The binder covers a β-sheet face of a bacterial DUF503 domain-containing protein, where valines, isoleucines and small residues lie among polar and charged side chains. It is a helical minibinder of 89 residues.

Target sequence: MIVAIGTFEMHFPEVHSLKEKRQILRSLIDRVRAKFNASIAEVADNDLWQKGRVGVAMVANDRVFLEQMAQKIDDIMNDHSQAQILDSYWDYI

Starting binder sequence: SEYREELKEKIKKLVQLSMDDQEPVLAAAIAVYNAVEDETIESVENALSKLDSAEESIADDPDKEEQKEIIAEMKALLEAMKKELEAQQ

This is the structural model for those sequences.
Amino acid sequence: MIVAIGTFEMHFPEVHSLKEKRQILRSLIDRVRAKFNASIAEVADNDLWQKGRVGVAMVANDRVFLEQMAQKIDDIMNDHSQAQILDSYWDYI
Amino acid sequence: SEYREELKEKIKKLVQLSMDDQEPVLAAAIAVYNAVEDETIESVENALSKLDSAEESIADDPDKEEQKEIIAEMKALLEAMKKELEAQQ
Repeated sequence: MIVAIGTFEMHFPEVHSLKEKRQILRSLIDRVRAKFNASIAEVADNDLWQKGRVGVAMVANDRVFLEQMAQKIDDIMNDHSQAQILDSYWDYI
Repeated sequence: SEYREELKEKIKKLVQLSMDDQEPVLAAAIAVYNAVEDETIESVENALSKLDSAEESIADDPDKEEQKEIIAEMKALLEAMKKELEAQQ
């Protein structure tokens, strides 16, 4: 049993309210949840308009499978015109 | 550090127990992982805050006793880690 943990440091340079940030995050979160058996949530900076840290967890018996899913999640998280990924990383424990 | 490996084992267990619909518990587990990796007072304080929220979210659930125990153990370890980090400033 392997746990994959992904962390995304995000910036929202054109956002001017917490509601706008949460709408962007909801869109990204919903897309990840629709395609993967993954838990995803904002894990820090929840009250900031232009910053957020998003965490992802997945569990499987095959690390190569998890690495492939992580790549696909990376692609989704990078696919929003109003969001920027400042840093991202994955670990497998 | 002596806290790192113990916390990682608890993170793994908590994630495994919580995958289906316990968002506050999963957010706390990931925040604890981030604190283990970042080793900053700010990240530890965020993790402690998320653990408090997780504990509240399952407080009345008798089927979550194992998760409650793990959360309490993580809080104790993070408080010790915070004290050590403060001593290094």

All structures and binding outcomes here are computed, not measured in a laboratory. Mutations are always in the binder, and each variant is built on the best design so far and compared with it.

## Variant 1

Problem: Is A27F/D38R predicted to bind better than the starting design?

Solution: No, predicted worse, so the starting design stays. On helix 2, F27 reaches target I40 and A41, but R38 replaces a salt bridge to target R53 with a nearby like charge. Repulsion may contribute, though its effect cannot be separated from that of the bulkier F27.

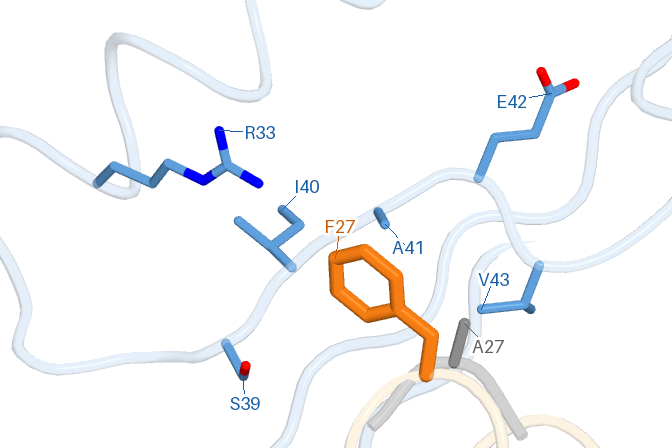
A27F near target I40, A41 and V43, with the old side chain gray, the new one orange and target residues blue. Throughout, dashed lines are the polar contacts of just the one model drawn; some don't hold up in repeat predictions, and the text doesn't count them.

## Variant 2

Problem: Is E23G/N34F/D38K expected to be a stronger binder or a weaker one?

Solution: Neither; predicted binding is equivalent, and the variant is set aside. Helix 2 loses salt bridges to target R33 and R53 and a hydrogen bond to target T7, while F34 still rests against R53. New hydrogen bonds from binder Q22 may compensate.

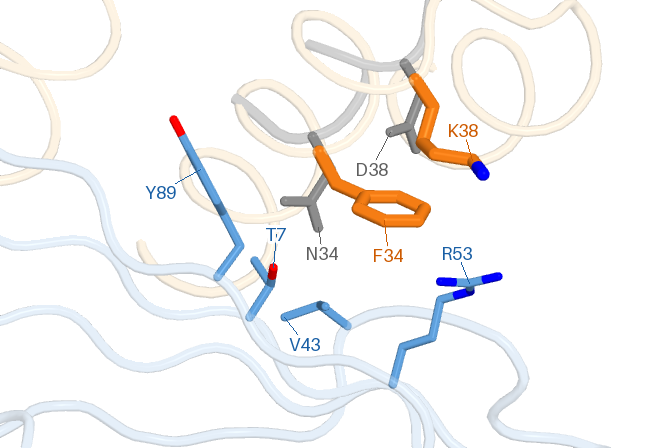
N34F and D38K near target T7, R53 and Y89.

## Variant 3

Problem: Is the predicted effect of Y33I on affinity positive, negative or null?

Solution: Null in the model, so Y33 stays. Isoleucine at this helix 2 position gives up the hydrogen bond to target D91, keeps touching target I5 and reaches target I93. Nonpolar contact plausibly offsets the polar loss.

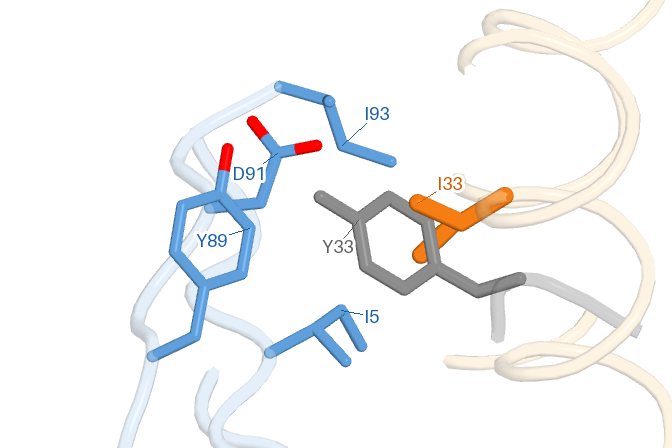
Y33I near target I5, D91 and I93.

## Variant 4

Problem: I30K: keep or toss, going by predicted binding?

Solution: Toss; computed binding is far worse. I30, on helix 2, nestles against target I5, V43, G55 and V56. With lysine, the binder cannot be placed reliably, probably because burying a charge in this nonpolar patch is costly.

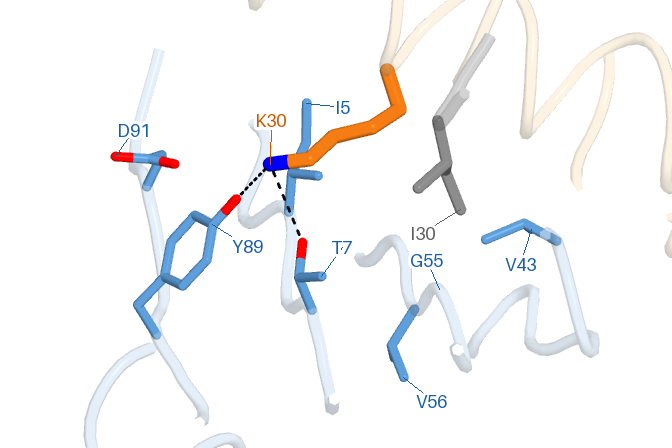
I30K near target I5, V43, G55 and V56.

## Variant 5

Problem: Does E23S/E37R/K50Y make a better binder in the model?

Solution: Yes, predicted binding improves, and this becomes the best design so far. On helix 2, S23 forfeits the salt bridge to target R33. R37 removes a negative charge near target D91, pairs with target E9 and leans on target Y89, although it approaches the target's positive R53. On helix 3, Y50 keeps lysine's contacts with target V43 and N46. The charge reversal may explain the gain, but no mutation is tested alone.

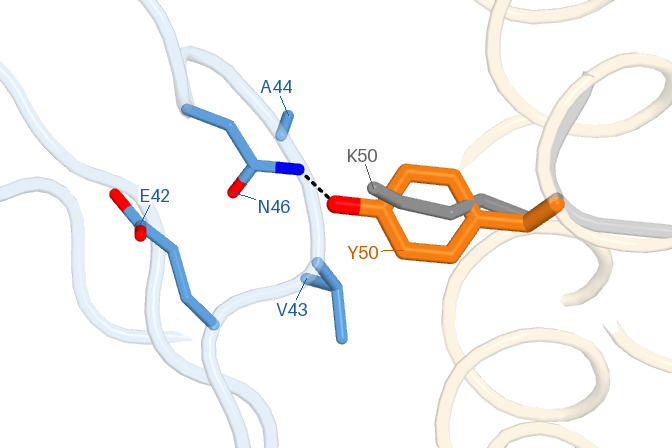
K50Y near target E42, V43 and N46.

## Variant 6

Problem: Suppose you might order D60G. Is it predicted to bind better or worse than the best design so far?

Solution: Neither; the prediction is about the same, and D60 stays. This loop position makes no lasting target contact with either residue, which probably explains the indifference.

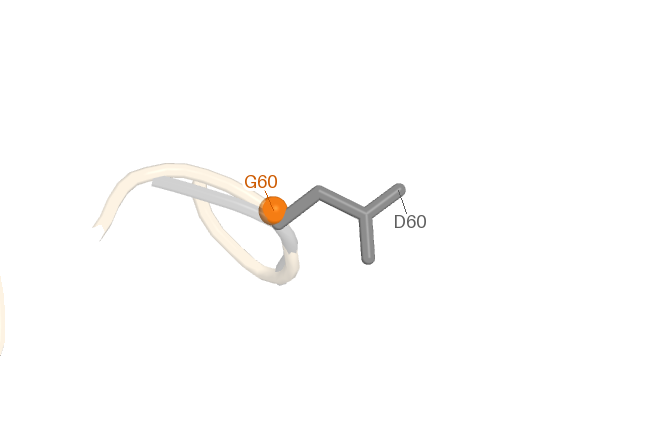
D60G, with no target residue close enough to draw.

## Variant 7

Problem: Is K12Y/Q16Y/M19Y predicted to be the better binder?

Solution: No, predicted worse, and it is dropped. On helix 1, Y12 and Y16 still touch target M1, but position 12 loses its hydrogen bond to the target I93 backbone. Y19 retains target V59 and makes a backbone hydrogen bond to target S39, while losing methionine's packing against target A38, S39 and A57. Rigid rings may fit here less well than flexible chains.

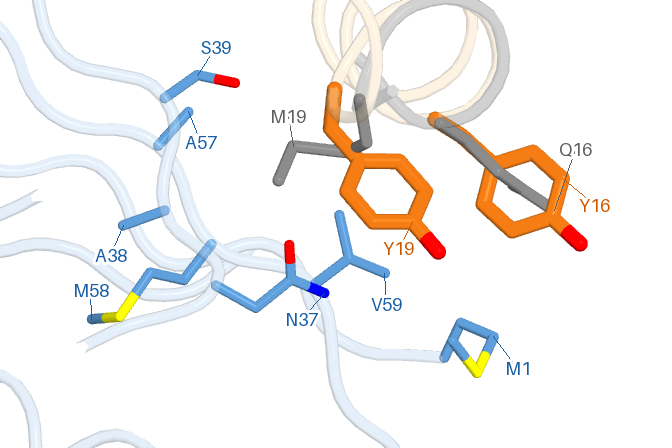
M19Y and Q16Y near target M1, S39, A57 and V59.

## Variant 8

Problem: Which better describes the prediction for I11N/Q22M/I30L: a stronger binder or a weaker one?

Solution: A far weaker one in the model, so it is discarded. Beforehand, I11 on helix 1 touches target I93, loop residue Q22 hydrogen-bonds to target R33 and the backbone of A38 and I40, and I30 covers the nonpolar patch. The variant gives no dependable complex to inspect. Lost hydrophobic contact, lost hydrogen bonds and leucine's different branching could each contribute.

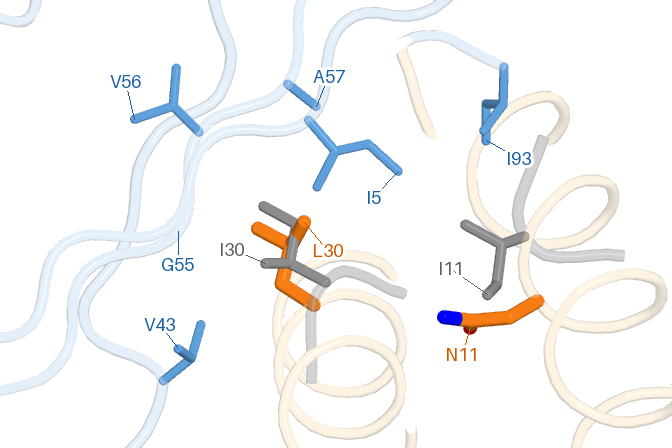
I30L and I11N near target I5, V43 and I93.

## Variant 9

Problem: Is the computed effect of Q22D/A31L on affinity positive, negative or null?

Solution: Strongly negative in the prediction; neither mutation is kept. The shorter D22 loses glutamine's contacts, perhaps because it lacks the reach and cannot donate side-chain hydrogen bonds. On helix 2, A31 only grazes target V43, and L31 adds bulk without finding a stable partner. Binder I30 also loses touch with target I5.

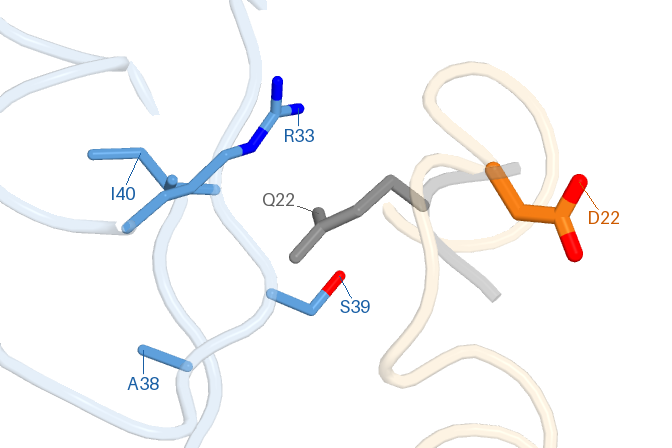
Q22D near target R33, A38, S39 and I40.

## Variant 10

Problem: M19L/Y50V: keep or toss, on modelled binding?

Solution: Toss; predicted binding worsens. L19 holds target A38 and S39 but no longer reaches A57 or V59. V50 loses target V43 and N46, and the binder shifts on the sheet. Both replacements may be too short.

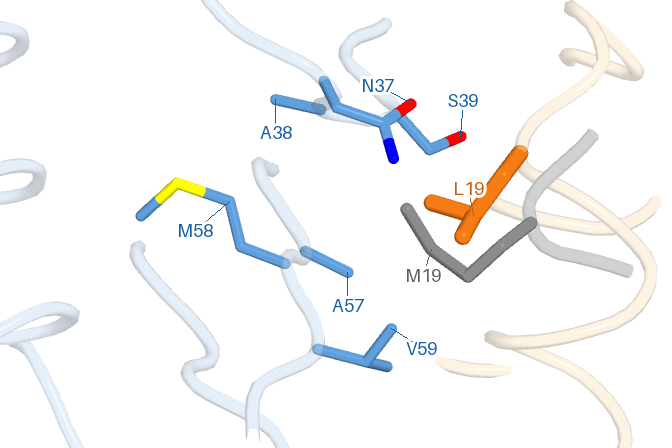
M19L near target A38, S39, A57 and V59.

## Variant 11

Problem: Is Q16R/Q22E/D38S expected to improve this binder?

Solution: No, predicted binding is worse, and it is left behind. R16 still touches target M1. E22 forms a salt bridge with target R33 but loses the hydrogen bonds to the target backbone, while S38 gives up the bridge to target R53. The new charge pair apparently fails to cover these losses.

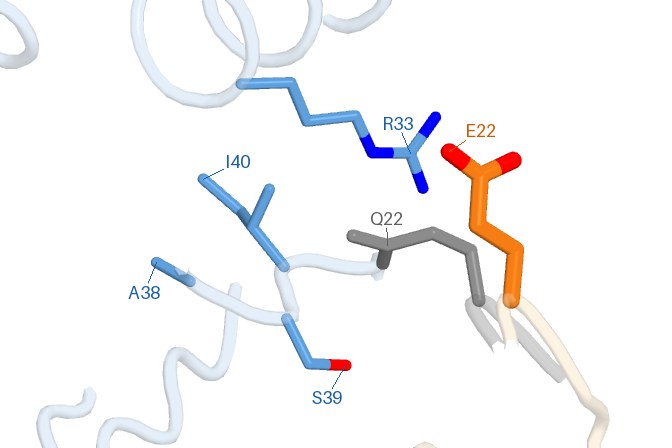
Q22E near target R33, A38 and I40.

## Variant 12

Problem: You are weighing an order for K12M. Should you expect better or worse binding?

Solution: Worse; predicted binding drops, so K12 stays. Methionine still lies against target I93 but loses the hydrogen bonds to the backbone of target M1 and I93. Since the side chains are similar in length, lysine's amino group is probably what matters.

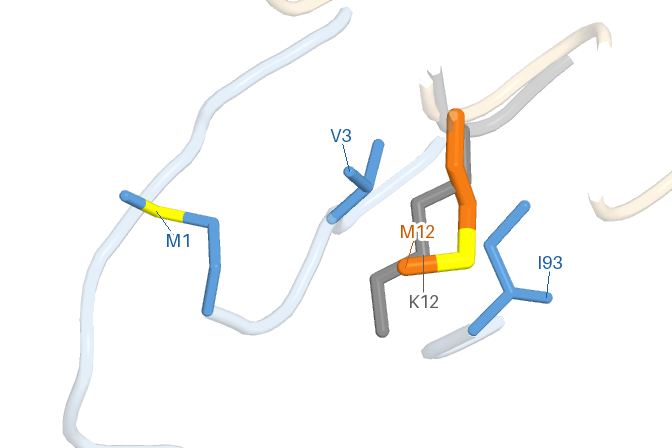
K12M near target M1, V3 and I93.

## Variant 13

Problem: Is Y33H predicted to bind better than the best design so far?

Solution: Yes, predicted better, and it is carried forward. Histidine preserves tyrosine's contacts with target I5, Y89 and D91, including the hydrogen bond to D91, so these alone do not explain the gain. Binder K8 now forms a salt bridge with target D91, which the smaller ring may make room for.

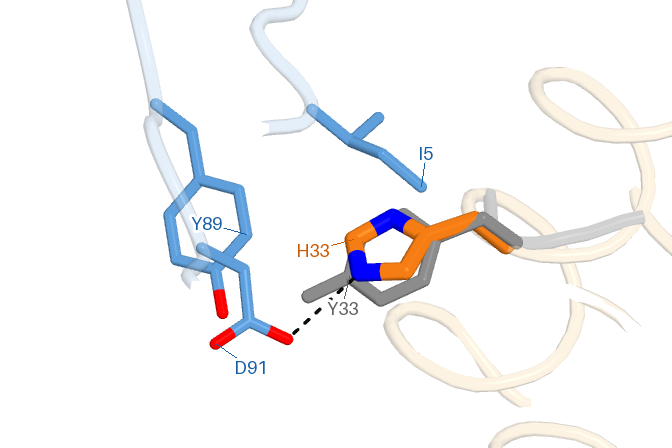
Y33H near target I5, Y89 and D91.

## Variant 14

Problem: Is K12F/N34Y/N46F modelled as a stronger binder or a weaker one?

Solution: Much weaker by prediction, and it is rejected. F12 trades hydrogen bonds to the target backbone for contact with target M1, V3 and V59. Y34 still bonds to target T7, but F46 on helix 3 loses asparagine's hold on the target V43 backbone and A44. The binder shifts, suggesting that the lost polar contacts help position it.

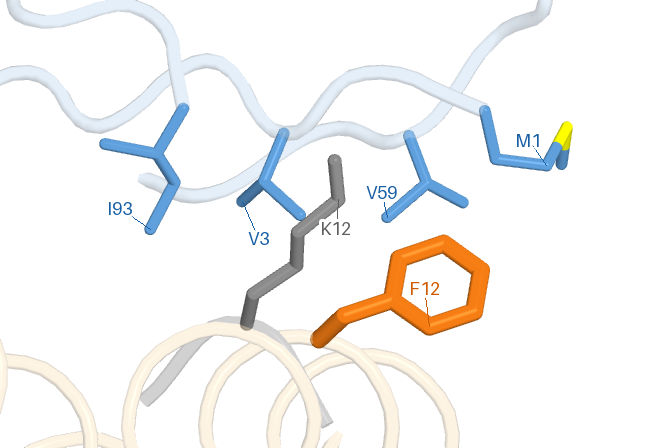
K12F near target M1, V3, V59 and I93.

## Variant 15

Problem: Is the expected effect of K8R/D38E on affinity positive, negative or null?

Solution: Positive in the model, making this the best design so far. R8 on helix 1 keeps the salt bridge to target D91 and adds contact with target I93. E38 keeps the bridge to target R53, despite nearing target E9. Longer side chains of the same charge may reach their partners more comfortably, though neither earns separate credit.

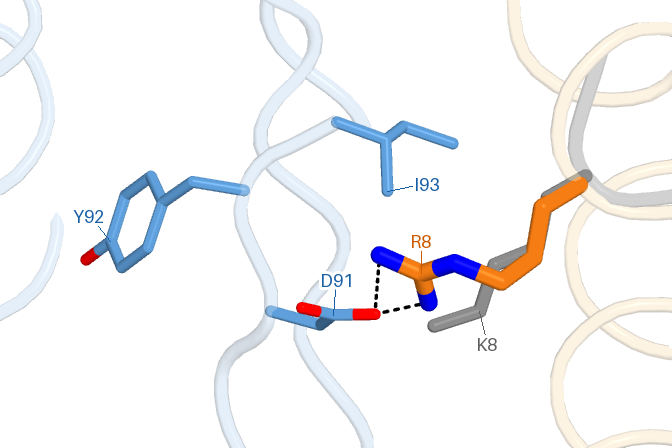
K8R near target D91, Y92 and I93.

## Variant 16

Problem: V15W/N34W/E38Y: keep or toss, on predicted binding?

Solution: Toss; modelled binding falls sharply. Large rings replace V15 on helix 1, which touches target V3, and N34 and E38, which engage target T7 and R53. No trustworthy bound arrangement emerges, so crowding and lost polar bonds are only possible explanations.

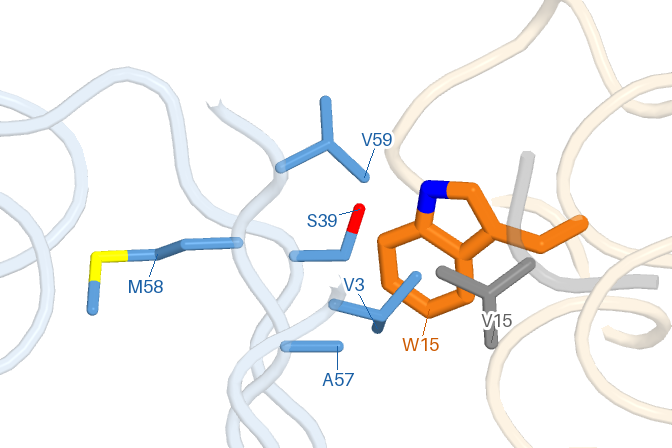
V15W near target V3, A57 and V59.

## What this target wants

The best design overall is variant 15, which carries K8R/E23S/Y33H/E37R/D38E/K50Y and is predicted to bind far better than the start.

Final binder sequence: SEYREELREKIKKLVQLSMDDQSPVLAAAIAVHNAVREETIESVENALSYLDSAEESIADDPDKEEQKEIIAEMKALLEAMKKELEAQQ

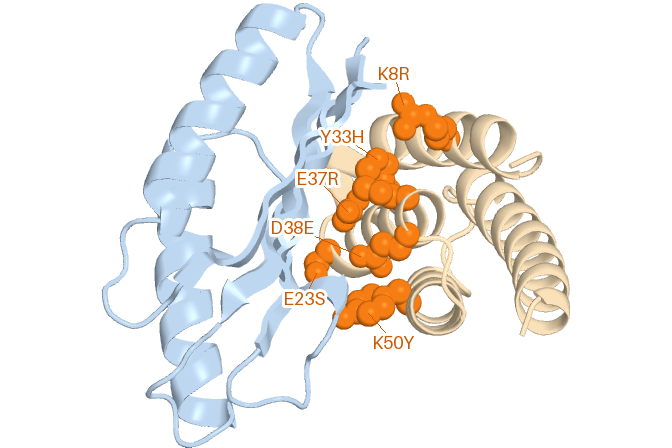
The final complex, with the target pale blue, the binder pale orange and side chains that differ from the start as orange spheres.

The predictions favor a nonpolar center, with binder I30 over target I5, V43 and G55 to A57. Binder I11, V15 and M19 extend this cover to target I93, V3 and V59, and binder Y50 rests on target V43.

Around that center, they favor hydrogen bonds to the target backbone from binder K12 and N46, a compact polar ring at binder position 33, a positive residue at 8 facing target D91, and a negative one at 38 facing target R53. Glutamine at 22 and arginine at 37 also appear suitable, though, like most of these preferences, they rest on combined mutations.

The predictions argue against lysine at binder position 30 and against losing the lysine at 12. They also disfavor combinations that shorten positions 19 and 50 or add several large aromatic rings to the interface at once.